Mutational analysis of a nanobody designed against an Actinomyces DUF3558 protein

The target is a DUF3558 domain-containing protein from Actinomyces.

Target sequence: MGLVRGSGAWWVSVGAVVMLGISGCAGLGPGGAASPSPSSTGIPEDVKVCGFLNSSEVENSLGFVVDRMTYSHSPRTEWERDSGTEYLFCGLTPGAPEDPRVSLWYEPGGYINKVAPIGADGDIPVFDDAKAFENAEGFTIEGVEGEGLTLIDERRSIAMWHYPDDHVLIVEIQFRGSSDPVDRRPQAKAMIELSVHGVVEQAAKPRQEPTVYPPYSMAPGVEHATPHPESSGGS

Starting nanobody, numbered sequentially along the chain: EVQLVESGGGLVQPGRSLTLSCAASGSRVFRYTMGWYRQAPGKQRELVAAIFGDIIEYADSVKGRFTISRDNAKNSIYLQMNSLRPEDTALYYCARSDFPDDEPAYWGQGTQVTVSS

The predicted pose of the binder on its target:
Amino acid sequence: MGLVRGSGAWWVSVGAVVMLGISGCAGLGPGGAASPSPSSTGIPEDVKVCGFLNSSEVENSLGFVVDRMTYSHSPRTEWERDSGTEYLFCGLTPGAPEDPRVSLWYEPGGYINKVAPIGADGDIPVFDDAKAFENAEGFTIEGVEGEGLTLIDERRSIAMWHYPDDHVLIVEIQFRGSSDPVDRRPQAKAMIELSVHGVVEQAAKPRQEPTVYPPYSMAPGVEHATPHPESSGGS
Amino acid sequence: EVQLVESGGGLVQPGRSLTLSCAASGSRVFRYTMGWYRQAPGKQRELVAAIFGDIIEYADSVKGRFTISRDNAKNSIYLQMNSLRPEDTALYYCARSDFPDDEPAYWGQGTQVTVSS
């Protein structure tokens, strides 16, 4: 007889989600592309997700298959001189329209205005500002310096990690469509834990060509602008 | 609150150049997909150019003539339009998408570009 072990079922650690993502949100198509694709195949194992992750680990952490990736990073010493901003960004889009989209963002300066509004005075929010949000919950990762915070609102589940050097790693899981959002803070936190070390190493690498996987069909290849002009005059 | 304010439109002769600007407030532009769209009379709104991080895309009709750029310090994007043609006549909009490949969630008011002799 199978048992419900007192040590906690491994089924619980997989999350109670394996069967839940099958039926899509009723009636609402994705933003413009309502293609019902039974051929949602995921990102192949030989393609690094966000430049450094294995697709199976990402899908295990999220509990659903992702089909598209937009990835870009720029080390601090690159063409963004006037902004001074290094960053790493990864956007993940599932094939199933009812599954949420995921973004991963990593940048210096403690800034969190990706997920929290700029104040009325133009003040850009930083990690510590998020501690005042009603549903903010702190977390730690054993053996990792820094601190984490989860947030949730009507549209998003968010997990963030604040590094000692003031970088912030942000994972945002945003629902698509009109149905009430499911609380996905556990999945956002799992993505933080999966990424917390590798993102630092990946972001330190030289600039790589941005990735749109599979290639977006709007134009052949992705072209960079020349390094931006001097700031004054906008040219 | 997110606001996008376009400027730089006007009346120009064919073959001339024009620079459009879009100043954003309420968010940092480099964290989002920013785009220029245009709508000619009686036509649907169409993408002209988009920028996200280092990723830039152009509509085929403008590739080689138009250049999108971003100034993070000024929280602004630009559209340099060279070799303008009468078919470039349109209302040009700055727009922000919250996620790559999404339709824009925020739009500016638009700035008119008219190319005629």

Nothing here is measured in the laboratory: all structures are predicted, and each effect is judged from the modelled interface.

The first candidate carries F99Q in CDR3, where the binder's Phe99 rests against target Gly91, Leu92, Arg101, Val102 and Ser103. The mutation is predicted to be strongly deleterious, and the starting design remains the running best. The mutant cannot be placed reliably on the target, which suggests that the aromatic ring is an anchor that a flexible, polar amide cannot replace.

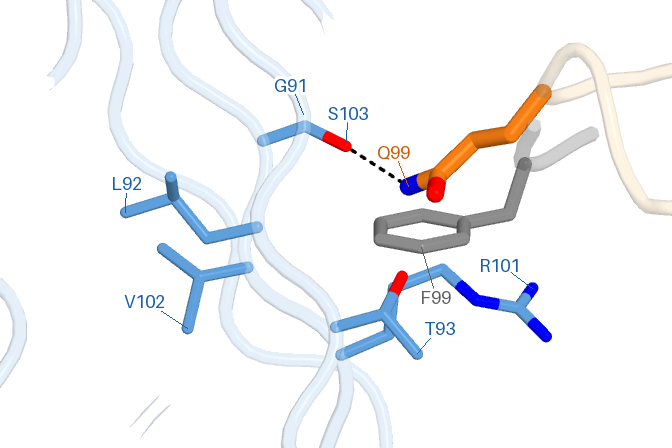
F99Q with target Gly91, Leu92, Thr93, Arg101, Val102 and Ser103, showing the old side chain in gray, the new in orange and target residues in blue. Dashes in these pictures mark polar contacts in a single prediction; the description keeps to bonds found in a majority of the models.

R31Y replaces a CDR1 arginine that lies against target Trp105 and Lys114, forms a salt bridge with Glu107 and hydrogen-bonds to Asn113. This candidate comes out ahead in the prediction and becomes the running best. In a shifted pose, Tyr31 contacts all four residues and hydrogen-bonds to target Glu107. An uncharged side chain probably fits better between the target's tryptophan and its positively charged lysine.

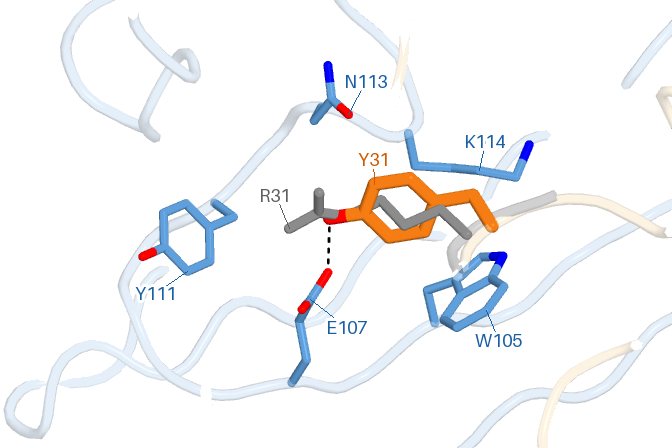
R31Y with target Trp105, Glu107, Tyr111, Asn113 and Lys114.

F30R alters the neighbouring CDR1 residue, whose ring meets target Tyr87 and Trp105. It is predicted to be neutral and is not kept. Arg30 exchanges the aromatic contacts for a salt bridge with target Glu107, apparently an even trade.

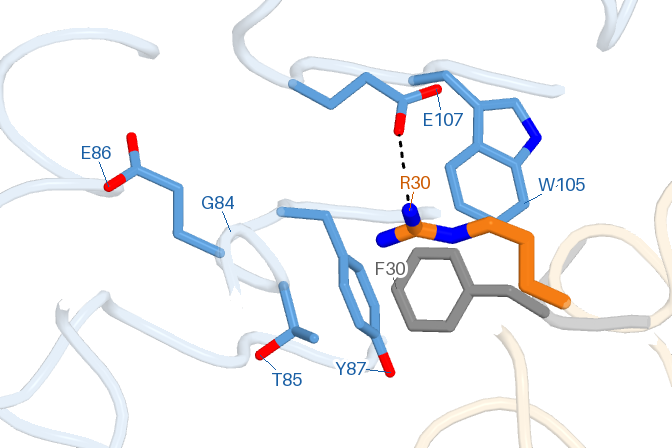
F30R near target Thr85, Tyr87, Trp105 and Glu107.

R28K changes a CDR1 arginine that pairs with target Glu107, contacts Asn113 and Ile124, and has a backbone hydrogen bond with Asn113. The candidate scores level with the running best, so Arg28 stays. Lys28 only grazes target Asn113, implying that the arginine's contacts contribute little.

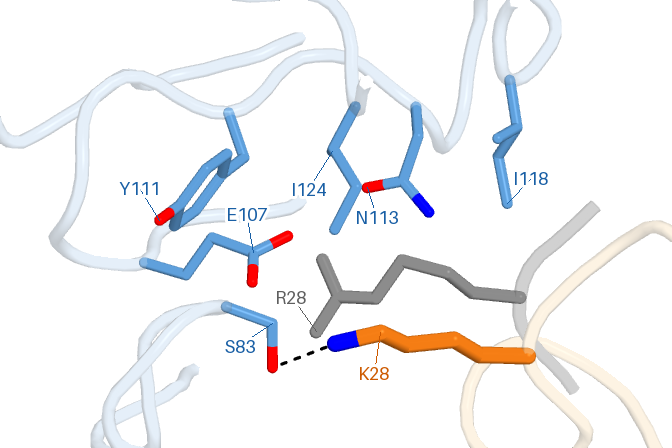
R28K near target Glu107, Asn113 and Ile124.

Y31L replaces the tyrosine that contacts target Trp105, Glu107, Asn113 and Lys114. The modelled interaction is about as strong as before, and Tyr31 is retained. Leu31 keeps the packing against target Trp105 and Lys114 without the hydrogen bond to Glu107. Tyrosine's advantage over arginine therefore seems to lie more in uncharged packing than in its hydroxyl.

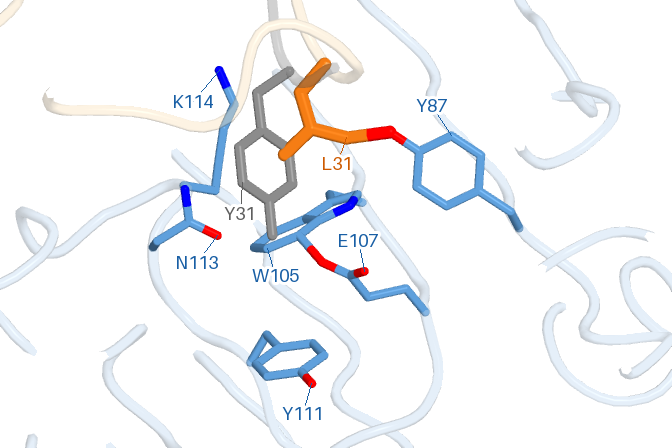
Y31L near target Trp105, Glu107, Asn113 and Lys114.

E103D shortens a CDR3 glutamate that hydrogen-bonds to target His224. No change in affinity is expected, and the mutation is set aside. Asp103 lacks that bond and merely brushes target Pro220 and Gly221, so the bond appears dispensable.

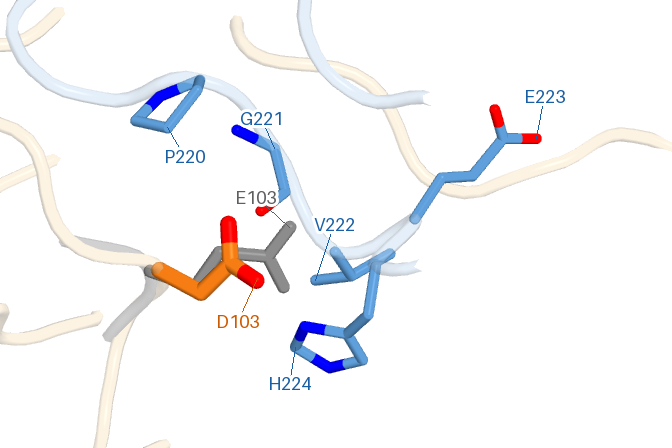
E103D beside target residues Pro220 to His224.

E103Q instead removes the charge from the same glutamate, the partner of target His224. The prediction is neutral, leaving Glu103 in place. Gln103 makes only glancing contact with target Val222 and Ala225. Neither length nor charge seems to matter much here.

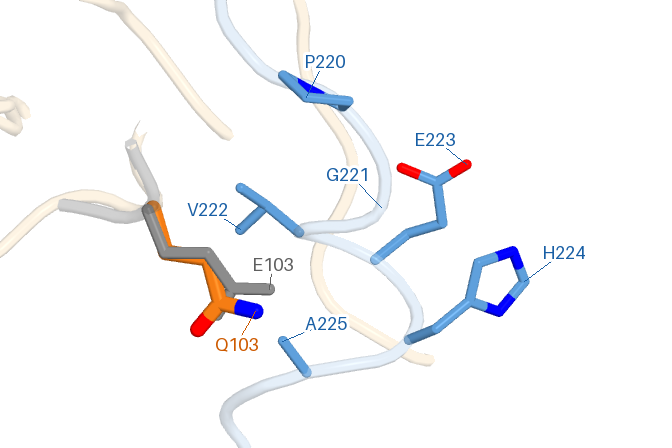
E103Q beside target residues Pro220 to Ala225.

G53L adds a side chain in CDR2, where the binder's glycine scarcely reaches target Ser72. The modelled interaction gets much stronger, making R31Y+G53L the running best. Leu53 settles against target Tyr87, Phe89 and Trp105, and as the pose adjusts, binder Asp54 gains a hydrogen bond to target Ser72 and contact with Pro210. The leucine most likely buries an aromatic patch that glycine leaves uncovered.

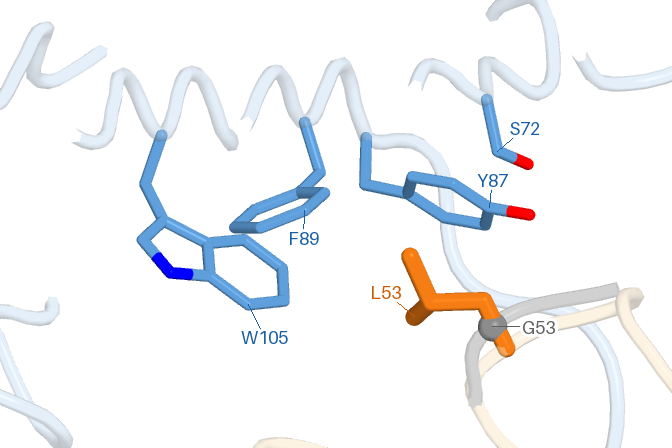
G53L with target Ser72, Tyr87, Phe89 and Trp105.

D102Y replaces a CDR3 aspartate that lies against target Arg101 and forms a salt bridge with it. The candidate comes out even in the prediction and is not adopted. Tyr102 still packs against that arginine and hydrogen-bonds to it, which may offset the lost charge pair.

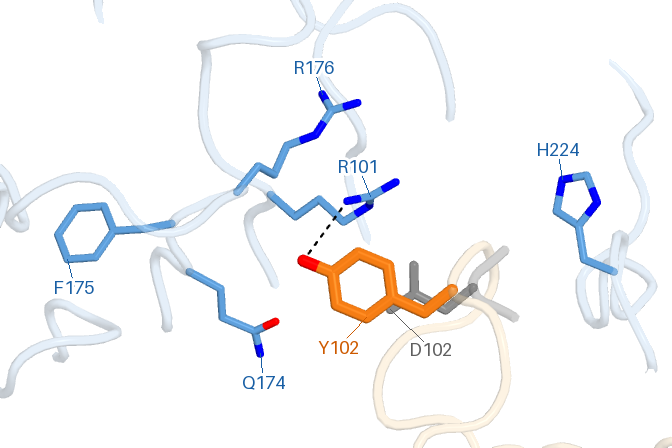
D102Y near target Arg101, Gln174 and Arg176.

R28S truncates binder Arg28, which in the current pose has only marginal contact with target Asn113. Affinity is expected to stay much the same, and the running best stands. Ser28 has no consistent target partner, supporting the view that this position is peripheral.

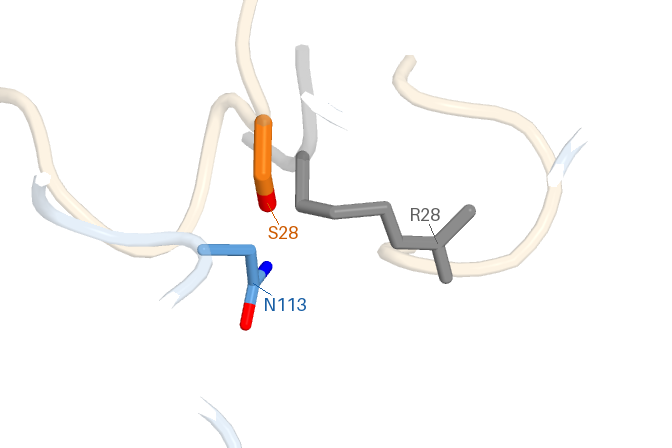
R28S with target Asn113.

T33P changes a CDR1 threonine that lightly touches target Met218. It scores neither above nor below the running best and is dropped. Pro33 makes no stable contact. Elsewhere, binder Asp101 gains a backbone hydrogen bond with target Met218 but loses its packing with Arg68, and binder Phe52 leaves target Trp105; these changes may cancel.

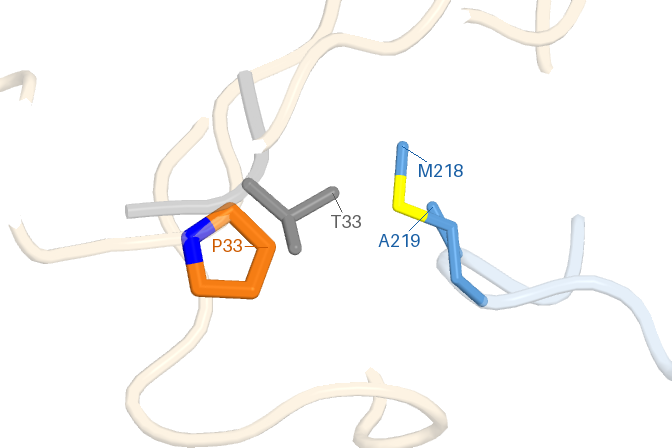
T33P with target Met218 and Ala219.

D101M replaces a CDR3 aspartate that forms a salt bridge with target Arg68, hydrogen-bonds to Thr93 and contacts Tyr216. The mutation is expected to enhance affinity, and the running best becomes R31Y+G53L+D101M. Met101 lies against target Arg68, Gly95 and Tyr216, and shares a main-chain hydrogen bond with Met218. In the adjusted pose, binder Phe99 reaches target Thr93, and binder Asp102 gains a salt bridge with target Arg176. Nonpolar packing and a better-seated loop plausibly outweigh the lost polar bonds.

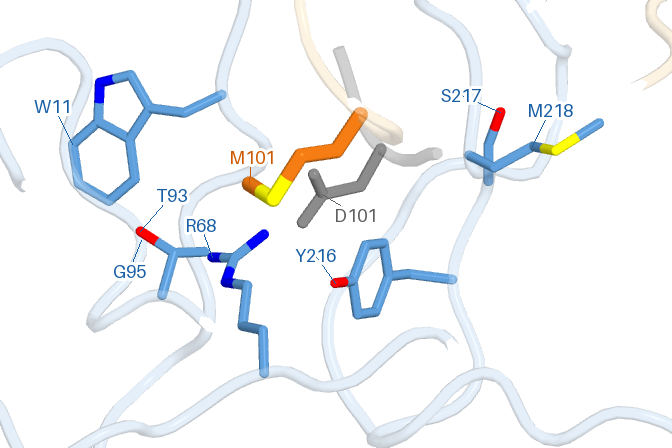
D101M near target Arg68, Thr93, Gly95, Tyr216 and Met218.

D102Y is tested on this background, where binder Asp102 pairs with both Arg101 and Arg176 of the target. It scores below the running best and is rejected. Tyr102 only packs against target Arg101, while binder Phe99 and Met101 lose contact with target Thr93 and Gly95, respectively. A previously neutral mutation has become costly, probably because the carboxylate now engages a further arginine.

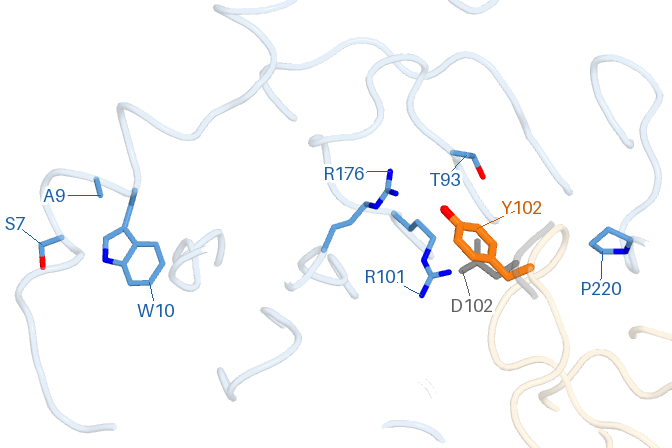
D102Y near target Thr93, Arg101 and Arg176.

P100N changes the CDR3 proline that sits on target Thr70 and Phe89. The modelled interaction gets weaker, so Pro100 is kept. Asn100 hydrogen-bonds to target Gln174 instead, and binder Phe99 moves from target Thr93, Arg101 and Val102 onto Phe89. Proline likely supplies both nonpolar contact and the rigidity that positions its neighbour.

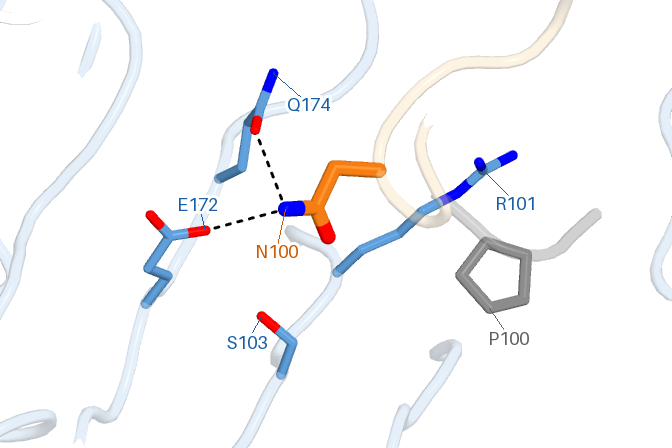
P100N, with the old binder superposed on the new pose, near target Arg101, Ser103, Glu172 and Gln174.

A50L enlarges a CDR2 alanine that just reaches target Met218 and Ala219. It is predicted to be deleterious and is discarded. Leu50 packs against both residues, but the pose moves: binder Tyr31 and Tyr37 lose hydrogen bonds to target Asn113 and the Pro220 backbone, respectively, and binder Ile55 leaves target Val212. The added bulk may push the partners out of register.

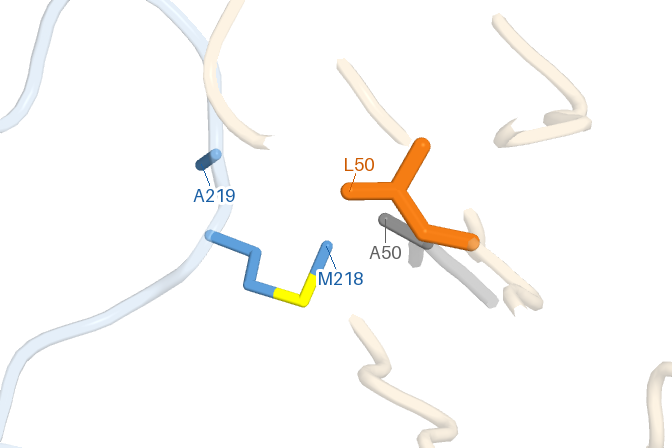
A50L with target Met218 and Ala219.

L53N puts a polar residue of similar size where binder Leu53 contacts target Ser72, Tyr87, Phe89 and Trp105. This candidate comes out behind in the prediction, and leucine stays. Asn53 hydrogen-bonds to target Ser72 and still meets Tyr87 and Trp105, but loses Phe89, while neighbouring CDR2 contacts rearrange. Together with the glycine comparison, this suggests that the patch needs hydrophobic character as well as volume.

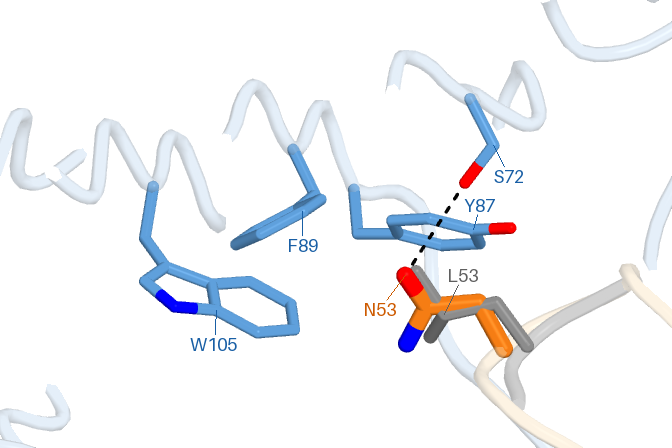
L53N with target Ser72, Tyr87, Phe89 and Trp105.

The best design overall is R31Y+G53L+D101M, which scores far above the starting nanobody and has a confidently predicted interface.

Final sequence: EVQLVESGGGLVQPGRSLTLSCAASGSRVFYYTMGWYRQAPGKQRELVAAIFLDIIEYADSVKGRFTISRDNAKNSIYLQMNSLRPEDTALYYCARSDFPMDEPAYWGQGTQVTVSS

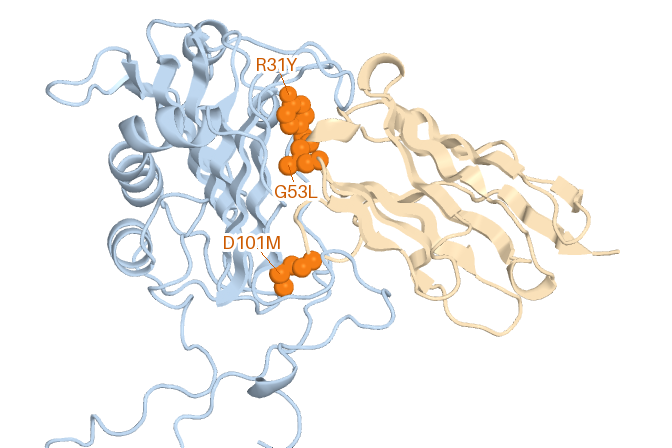
The final complex, with the target in pale blue, the binder in pale orange and the side chains of R31Y+G53L+D101M as orange spheres.

The predictions favor a binder that covers the target's aromatic patch of Tyr87, Phe89 and Trp105, with a hydrophobic side chain such as leucine at position 53, alongside binder Phe52. At position 31 they favor an uncharged residue, tyrosine or leucine, against target Trp105. In CDR3 they favor an aromatic anchor at 99, proline at 100, a nonpolar methionine at 101 and, with that methionine present, aspartate at 102 facing target Arg101 and Arg176. Binder positions 28, 30, 33 and 103 tolerate the substitutions tried, without gain. The predictions argue against polar amides at 53, 99 or 100, and against added bulk at 50, where closer local packing comes with the loss of contacts elsewhere.